Side-chain changes in a nanobody against a DUF6527 family protein

The target is a DUF6527 family protein from an unclassified Paenibacillus, possibly one domain of it: MILHPIEWSAGEKAWRFFCPGCKQFHPIVEGQWQFNGDMERPTFSPSLLVGAGTNEVCHSFIVDGKIQYLSDCFHELAGSTVDMPHSERKGMK

The starting nanobody, numbered sequentially along its chain: QVQLVESGGGLVQAGDSLRLACAASGITDSIFLMGWFRQAPGKEREYIARIMRDKDDTYYADSVKGRYTISRDNAKNTAYLQMNSLKPEDTANYYCAARARDPGGDGSSSSSYWGQGTQVTVSS

Here is the predicted structure of the unmutated complex.
């Protein structure tokens, strides 16, 4: 699966995906982001910013099943675009 | 394992220049990028610049673009931040950061590191 459902507070629907730049999963909460509903080729808007102000910052657009990393990412894939990976791991944030 | 030590901070006047250095020690050949962050009193930490170790690839925040230059000396495992045309709003504690591949593995994981910070104070 590209997107994995996760439990979130207040009854909000949420997903996680594997980020190859961070080598960890990132959550996305529906309602805070607009989702095109396509589980095969996800698009979320606006951009995803994880870890702002930290030395693990990851900033991306999720468009048509791809991760478009911005240049301010603090990891190897800064400025590149990759396919969202399929992952079998369930679970934790 | 990587340790980072910043140096070069101090008290300067508006319009002055200052050069910070971040010296890395430990398993330094595992480092693949270095960068600078700052935190002013009562503000959130701001990411200001980074440089890749093995290619000419930099990032600058808009707040410092055109005034700050990040550079590296890989033989000394050191990153530098040249800060020109300093303003009072540049007053902050400046932190070096790095990412490095974890030792002994297949190269699939990395760790992030902070220095202790060096204070820059710009008086008007």
């Amino acid at each position: 699966m590209i997107l994995h459902p996760i439990e979130w507070s207040a009854g909000e629907k949420a997903w996680r995906f594997f980020c190859p730049g961070c080598k960890q999963f990132h959550p996305i909460v529906e309602g805070q982001w607009q989702f095109n509903g396509d589980m095969e080729r996800p698009t979320f808007s606006p951009s995803l910013l994880v870890g702002a102000g930290t030395n693990e910052v990851c900033h991306s657009f999720i468009v048509d099943g791809k991760i478009q990393y911005l240049s301010d990412c603090f990891h190897e894939l800064a400025g590149s675009t990759v396919d969202m990976p399929h992952s079998e791991r369930k679970g934790m944030k | 394992q990587v340790q980072l030590v910043e140096s070069g901070g101090g008290l300067v006047q508006a319009g002055d220049s200052l050069r910070l250095a971040c010296a890395a020690s430990g398993i330094t050949d595992s480092i693949f990028l270095m960068g600078w962050f700052r935190q002013a009193p009562g503000k959130e930490r701001e990411y200001i610049a980074r440089i890749m170790r093995d290619k000419d690839d930099t990032y600058y925040a808009d707040s410092v673009k055109g005034r700050y230059t990040i550079s590296r000396d890989n033989a000394k495992n050191t990153a530098y931040l040249q800060m020109n045309s300093l303003k009072p709003e540049d007053t902050a504690n400046y932190y070096c950061a790095a990412r490095a591949r974890d030792p002994g593995g297949d190269g699939s994981s990395s760790s992030s590191y902070w220095g202790q910070g060096t204070q820059v104070t710009v008086s008007s």

All structures and binding outcomes here are computational predictions, not measurements.

Step 1. Problem: Is Phe32Met/Leu33Phe/Tyr113Met worth synthesizing if we go by predicted affinity? Solution: No, it is predicted to bind far worse than the starting design, our baseline. In CDR1, Phe32 rests against target His75 and Glu76, and Leu33 against target Phe74 and His75. In CDR3, the backbone of Tyr113 hydrogen-bonds to target Asn55. The variant has no reliable docked position, and we cannot tell which change is responsible.

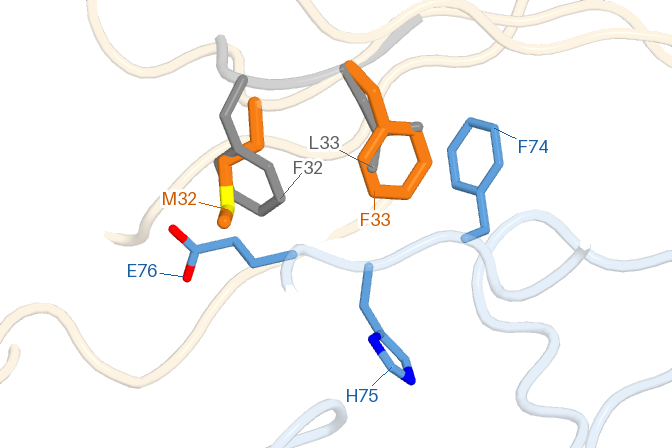
Leu33Phe and Phe32Met overlaid on the baseline pose near target Phe74, His75 and Glu76, with old side chains gray, new ones orange and target residues blue. In every panel, a dashed line is a polar contact in that particular model; the text follows the consensus of the predictions, so the two can differ.

Step 2. Problem: Does Met52Phe/Pro103Arg make the binder less effective? Solution: No, it is predicted to be more effective, and becomes the baseline. In CDR2, Met52 touches target Glu76, while Phe52 also reaches target Ala78. CDR3 position 103 has no lasting contact before or after, and binder Ser112 loses its hydrogen bond to target Glu56. The ring's broader surface plausibly helps, though neither change is tested alone.

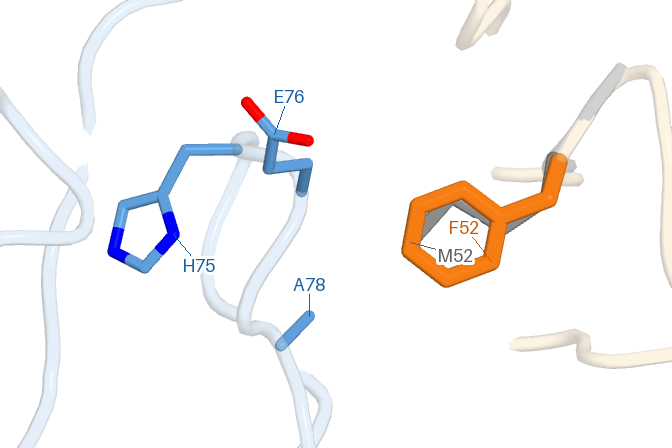
Met52Phe beside target His75, Glu76 and Ala78.

Step 3. Problem: Does Arg99Glu leave binding unchanged? Solution: No, predicted binding falls sharply. Arg99, in CDR3, hydrogen-bonds to the backbone of target Phe74 and lies against that residue and target His75. With glutamate, no convincing complex forms. A carboxylate cannot donate a hydrogen bond, and it may be repelled by a patch that includes target Glu56 and Glu76.

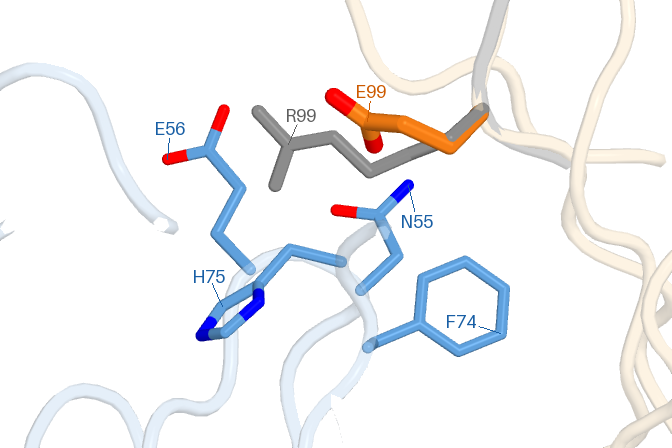
Arg99Glu overlaid on the baseline pose near target Asn55, Glu56, Phe74 and His75.

Step 4. Problem: What is the verdict on Arg99Thr? Solution: Unfavorable, with much weaker predicted binding. The model cannot place this variant with confidence, so avoiding a negative charge is not enough. Threonine can donate a hydrogen bond, but is probably too short to reproduce arginine's contacts with target Phe74 and His75.

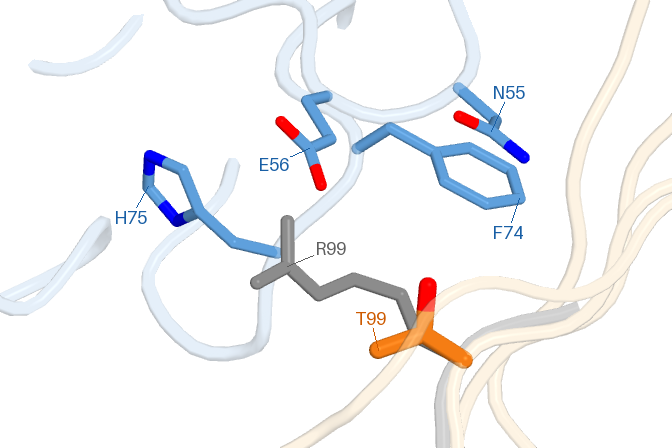
Arg99Thr overlaid on the baseline pose near target Asn55, Glu56, Phe74 and His75.

Step 5. Problem: If the baseline acquires Arg99Tyr, which way does binding move? Solution: Far downward, according to the prediction. Tyrosine offers size and a hydroxyl donor, yet yields no dependable pose. Its rigid, neutral ring seems unable to stand in for a flexible, charged chain beside target Phe74.

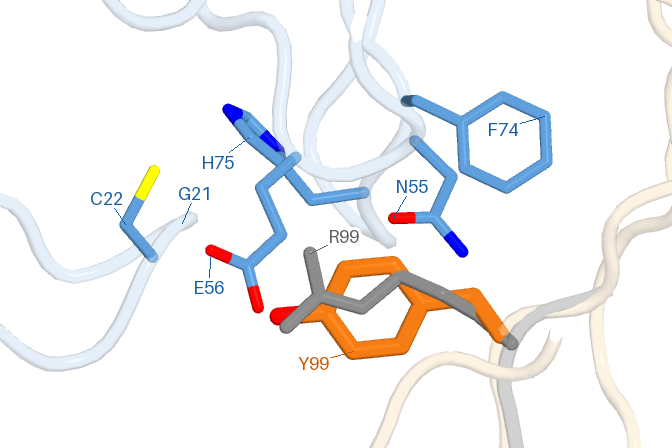
Arg99Tyr with target Gly21, Cys22, Asn55, Glu56, Phe74 and His75.

Step 6. Problem: Is Arg99Met worth making, judged by computed affinity? Solution: No, it is expected to bind far worse. Methionine mimics arginine's flexible stalk but lacks its charged, hydrogen-bonding tip, and the docking is again uncertain. Together, the four replacements suggest that position 99 needs reach, positive charge and a donor in one side chain.

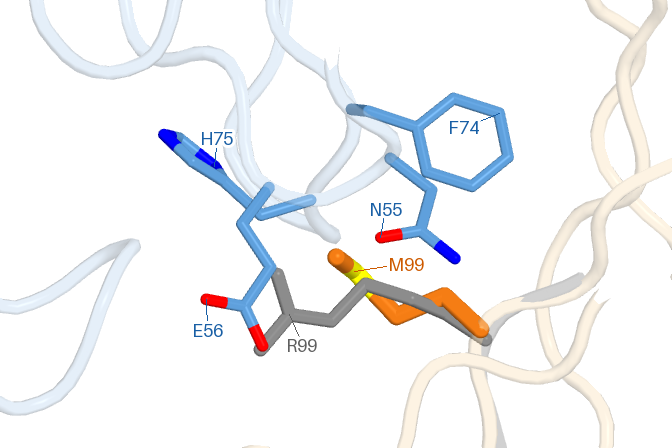
Arg99Met overlaid on the baseline pose near target Asn55, Glu56, Phe74 and His75.

Step 7. Problem: Does Gly35Leu render the binder less effective? Solution: Yes, far less effective in the prediction. Gly35, at the end of CDR1, only grazes target Phe74, and with leucine no credible pose emerges. A faint contact need not mean spare room: glycine's lack of a side chain probably leaves the space that the target's ring occupies.

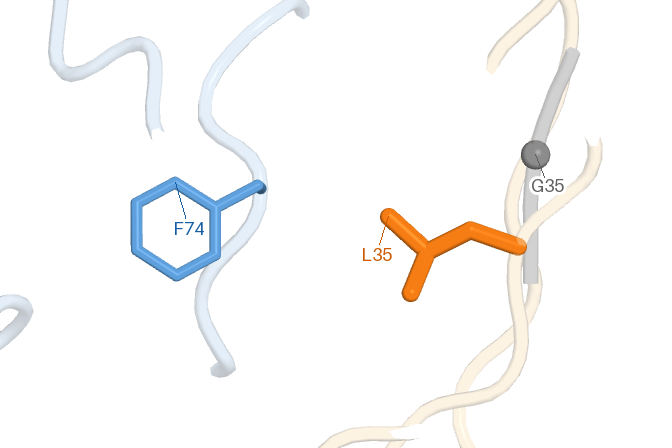
Gly35Leu beside target Phe74.

Step 8. Problem: Does binding stay the same with Arg50Tyr/Arg99Val? Solution: No, computed binding drops steeply. Arg50, in CDR2, hydrogen-bonds to the backbone of target Ser71 and flanks target Phe74. The variant removes both arginines that bond to the target's backbone and has no trustworthy pose. Losing Arg99 could explain that alone, so we learn little about position 50.

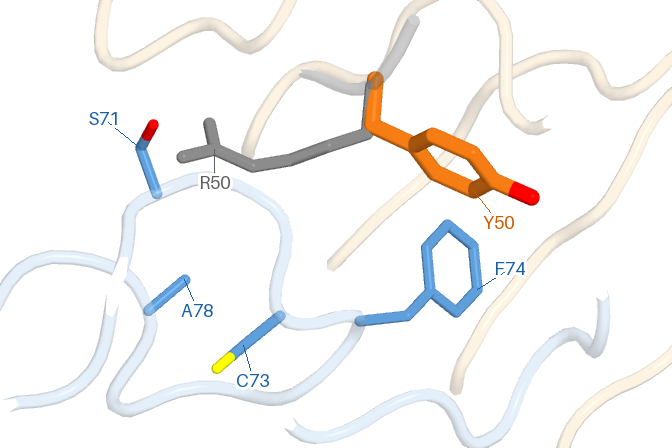
Arg50Tyr overlaid on the baseline pose near target Ser71, Cys73, Phe74 and Ala78.

Step 9. Problem: What is the verdict on Ser110Arg? Solution: Favorable: predicted binding improves, and this becomes the baseline. Ser110, in CDR3, has no regular partner. Arg110 forms a salt bridge with target Glu76, although it also lies against the like-charged target Lys23. Binder Ser112 regains its hydrogen bond to target Glu56 but releases target Asn55, and binder Arg99 stops touching target His75. The new charge pairing may outweigh these costs.

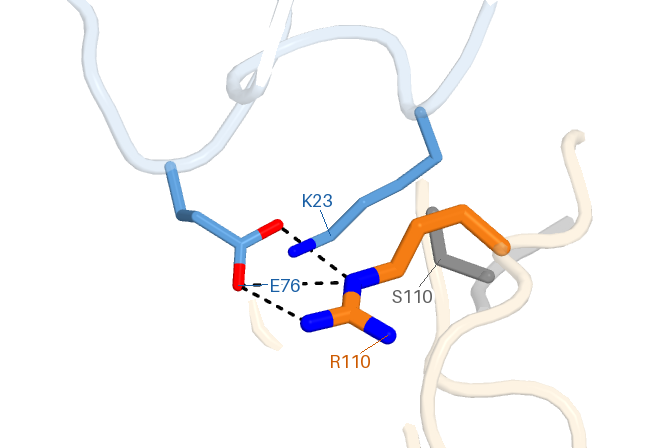
Ser110Arg with target Lys23 and Glu76.

Step 10. Problem: Suppose the baseline takes on Ala98Asn/Arg99Tyr; where does binding go? Solution: Steeply downward, by prediction. Ala98, in CDR3, only brushes target Asn55 and Phe74, while Arg99 holds the backbone of the latter. The variant finds no settled placement. Asparagine adds hydrogen-bonding groups but does not rescue the tyrosine of step 5, and its own effect is unknown.

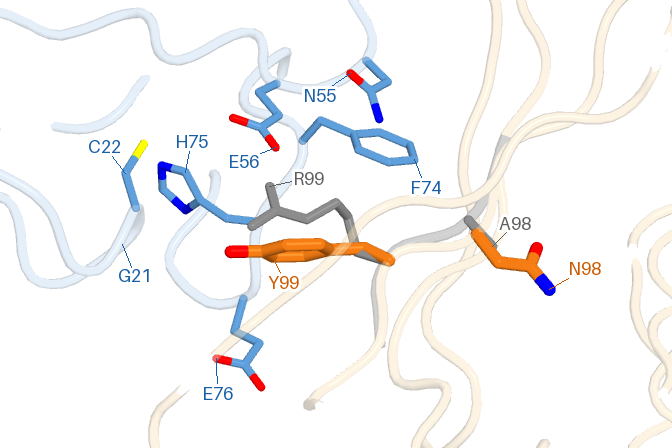
Arg99Tyr and Ala98Asn with target residues including Asn55, Glu56, Phe74 and His75.

Step 11. Problem: Does Asp106Pro/Gly107Arg/Ser108Arg merit synthesis if higher predicted affinity is the goal? Solution: Yes, it is predicted to bind better, and it becomes the baseline. Of these CDR3 residues, only Ser108 skims the target, at Lys23, and none of the replacements keeps a contact. Binder Arg110 even loses its salt bridge to target Glu76, so contacts do not explain the gain. Added positive charge near an acidic patch, or a stiffer loop, might contribute.

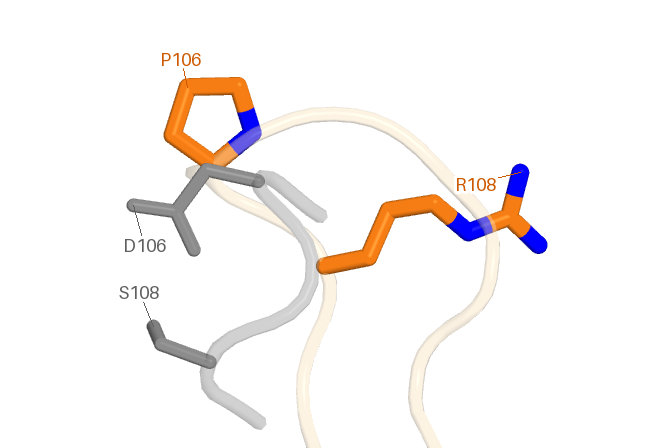
Ser108Arg and Asp106Pro, with the old binder overlaid on the new pose and no target residue close enough to draw.

Step 12. Problem: Does Gly35Leu/Arg50Ile/Ala97Pro make the binder less effective? Solution: Yes, it is modelled as much less effective. All three positions border target Phe74, including Ala97 at the base of CDR3, and Arg50 also bonds to the backbone of target Ser71. No convincing pose remains. Gly35Leu is damaging by itself, so the other two changes cannot be judged separately.

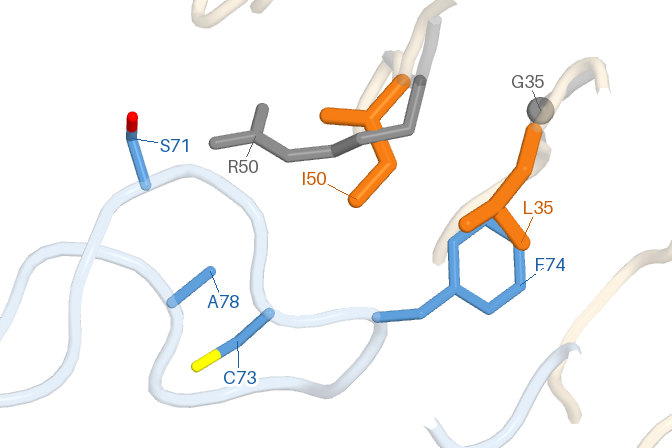
Arg50Ile and Gly35Leu overlaid on the baseline pose near target Ser71, Cys73, Phe74 and Ala78.

Step 13. Problem: Does Tyr59His/Ser112Thr leave binding as it is? Solution: No, predicted binding falls a long way. In CDR2, His59 touches target Ser71 and Asp72 just as tyrosine does. Thr112 touches target Asn55 and Glu56 but lacks serine's hydrogen bond to Glu56. Binder framework residue Tyr47 also loses contact with target Val57 and Phe74. These conservative-looking changes may shift how the binder sits, though neither is isolated.

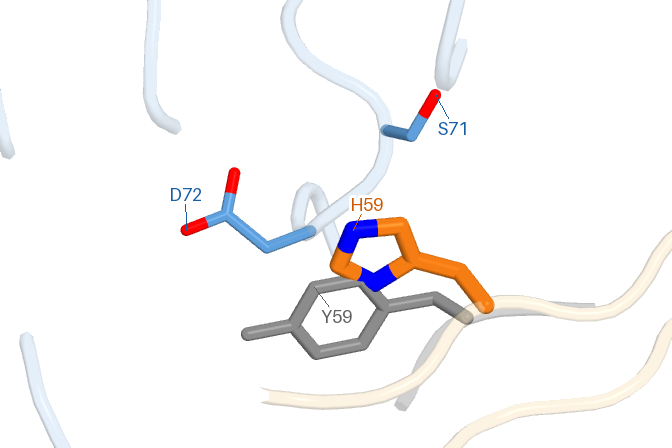
Tyr59His beside target Ser71 and Asp72.

Step 14. Problem: How should we judge Leu33Ile/Phe52Asn? Solution: Unfavorably, as binding is predicted to be much weaker. Ile33 keeps leucine's contact with target Phe74 but loses target His75. The small, polar Asn52 gives up the ring's contacts with target Glu76 and Ala78. Thinner packing along this target loop is a likely cause, and either change could contribute.

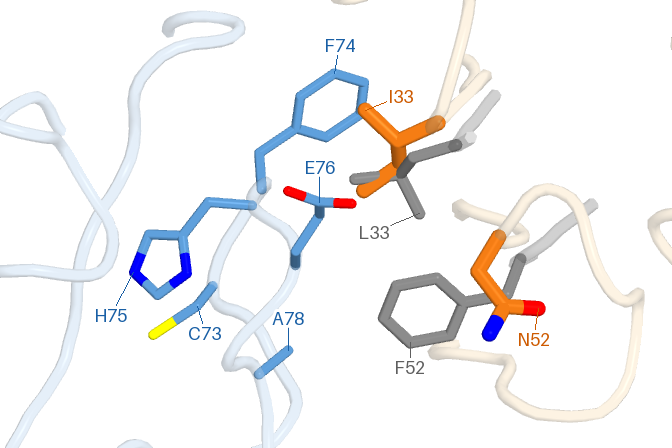
Leu33Ile and Phe52Asn with target Cys73, Phe74, His75, Glu76 and Ala78.

Step 15. Problem: If the baseline gains Gly35Val/Arg99Ile, which direction does binding take? Solution: It is expected to move sharply downward. The model gives no reliable complex. Valine probably crowds target Phe74 where glycine leaves room, and isoleucine's side chain cannot supply arginine's hydrogen bond to that residue's backbone. Both readings agree with the earlier single changes.

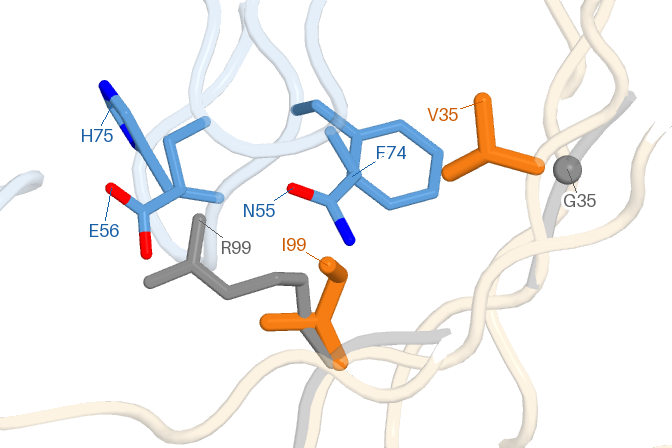
Arg99Ile and Gly35Val overlaid on the baseline pose near target Asn55, Glu56, Phe74 and His75.

Step 16. Problem: Is Leu33Ile/Phe52Arg/Arg110Ser worth synthesizing on the strength of its modelled affinity? Solution: No, it is predicted to bind far worse. Ile33 again misses target His75. Arg52 touches target Glu76 and hydrogen-bonds to its backbone, but loses target Ala78. Position 110 has no lasting contact either way. Binder Tyr47 gains a hydrogen bond to the backbone of target Asp72, while binder Ala97 leaves target Phe74. The new bonds apparently fail to offset the lost packing, though blame cannot be assigned to one change.

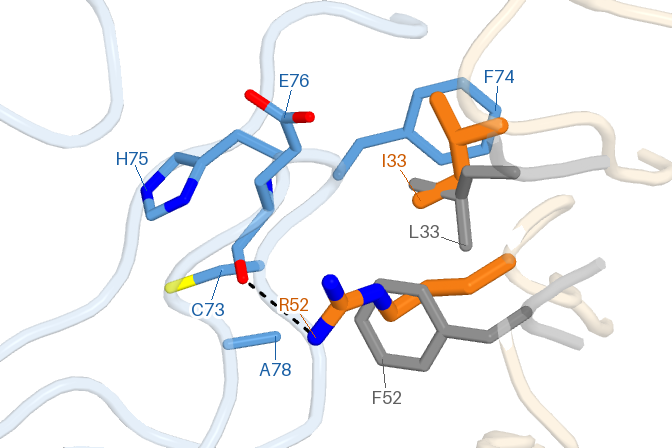
Leu33Ile and Phe52Arg with target Cys73, Phe74, His75, Glu76 and Ala78.

The best design is the baseline from step 11, carrying Met52Phe/Pro103Arg/Asp106Pro/Gly107Arg/Ser108Arg/Ser110Arg. It has a confidently modelled interface and is predicted to bind far better than the starting nanobody.

Its sequence: QVQLVESGGGLVQAGDSLRLACAASGITDSIFLMGWFRQAPGKEREYIARIFRDKDDTYYADSVKGRYTISRDNAKNTAYLQMNSLKPEDTANYYCAARARDRGGPRRSRSSYWGQGTQVTVSS

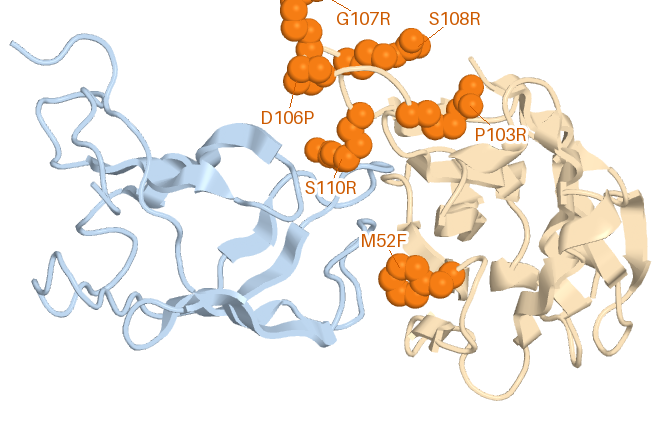
The whole final complex, with the target pale blue, the binder pale orange and side chains that differ from the start as orange spheres.

What does this target want from a binder? The predictions favor a close-fitting pocket around target Phe74, lined by binder Leu33, Phe37, Tyr47, Arg50, Ala97 and Arg99. The clearest preferences are arginine at 99, bonding to the target's backbone, and glycine at 35, apparently leaving room for the ring.

Around that pocket, the modelled interface uses aromatic binder residues: Phe32 against target His75 and Glu76, Phe52 against target Glu76 and Ala78, Tyr59 against target Ser71 and Asp72, and Phe37 and Trp114 against target Thr54 and Asn55. Binder Arg101 forms a salt bridge with target Glu76. Hydrogen bonds join binder Arg50 and Tyr47 to the backbone of target Ser71 and Cys73, binder Ser112 to target Glu56, and the backbone of binder Tyr113 to target Asn55. These positions are either untested or changed only in combination, so their individual needs are less certain.

The predictions also favor a more positive CDR3 between positions 103 and 110, although only Ser110Arg is tested alone and none of those added arginines holds a steady contact in the final complex. They argue against replacing Arg99, adding bulk at 35, or giving up packing on the target loop from Phe74 to Ala78.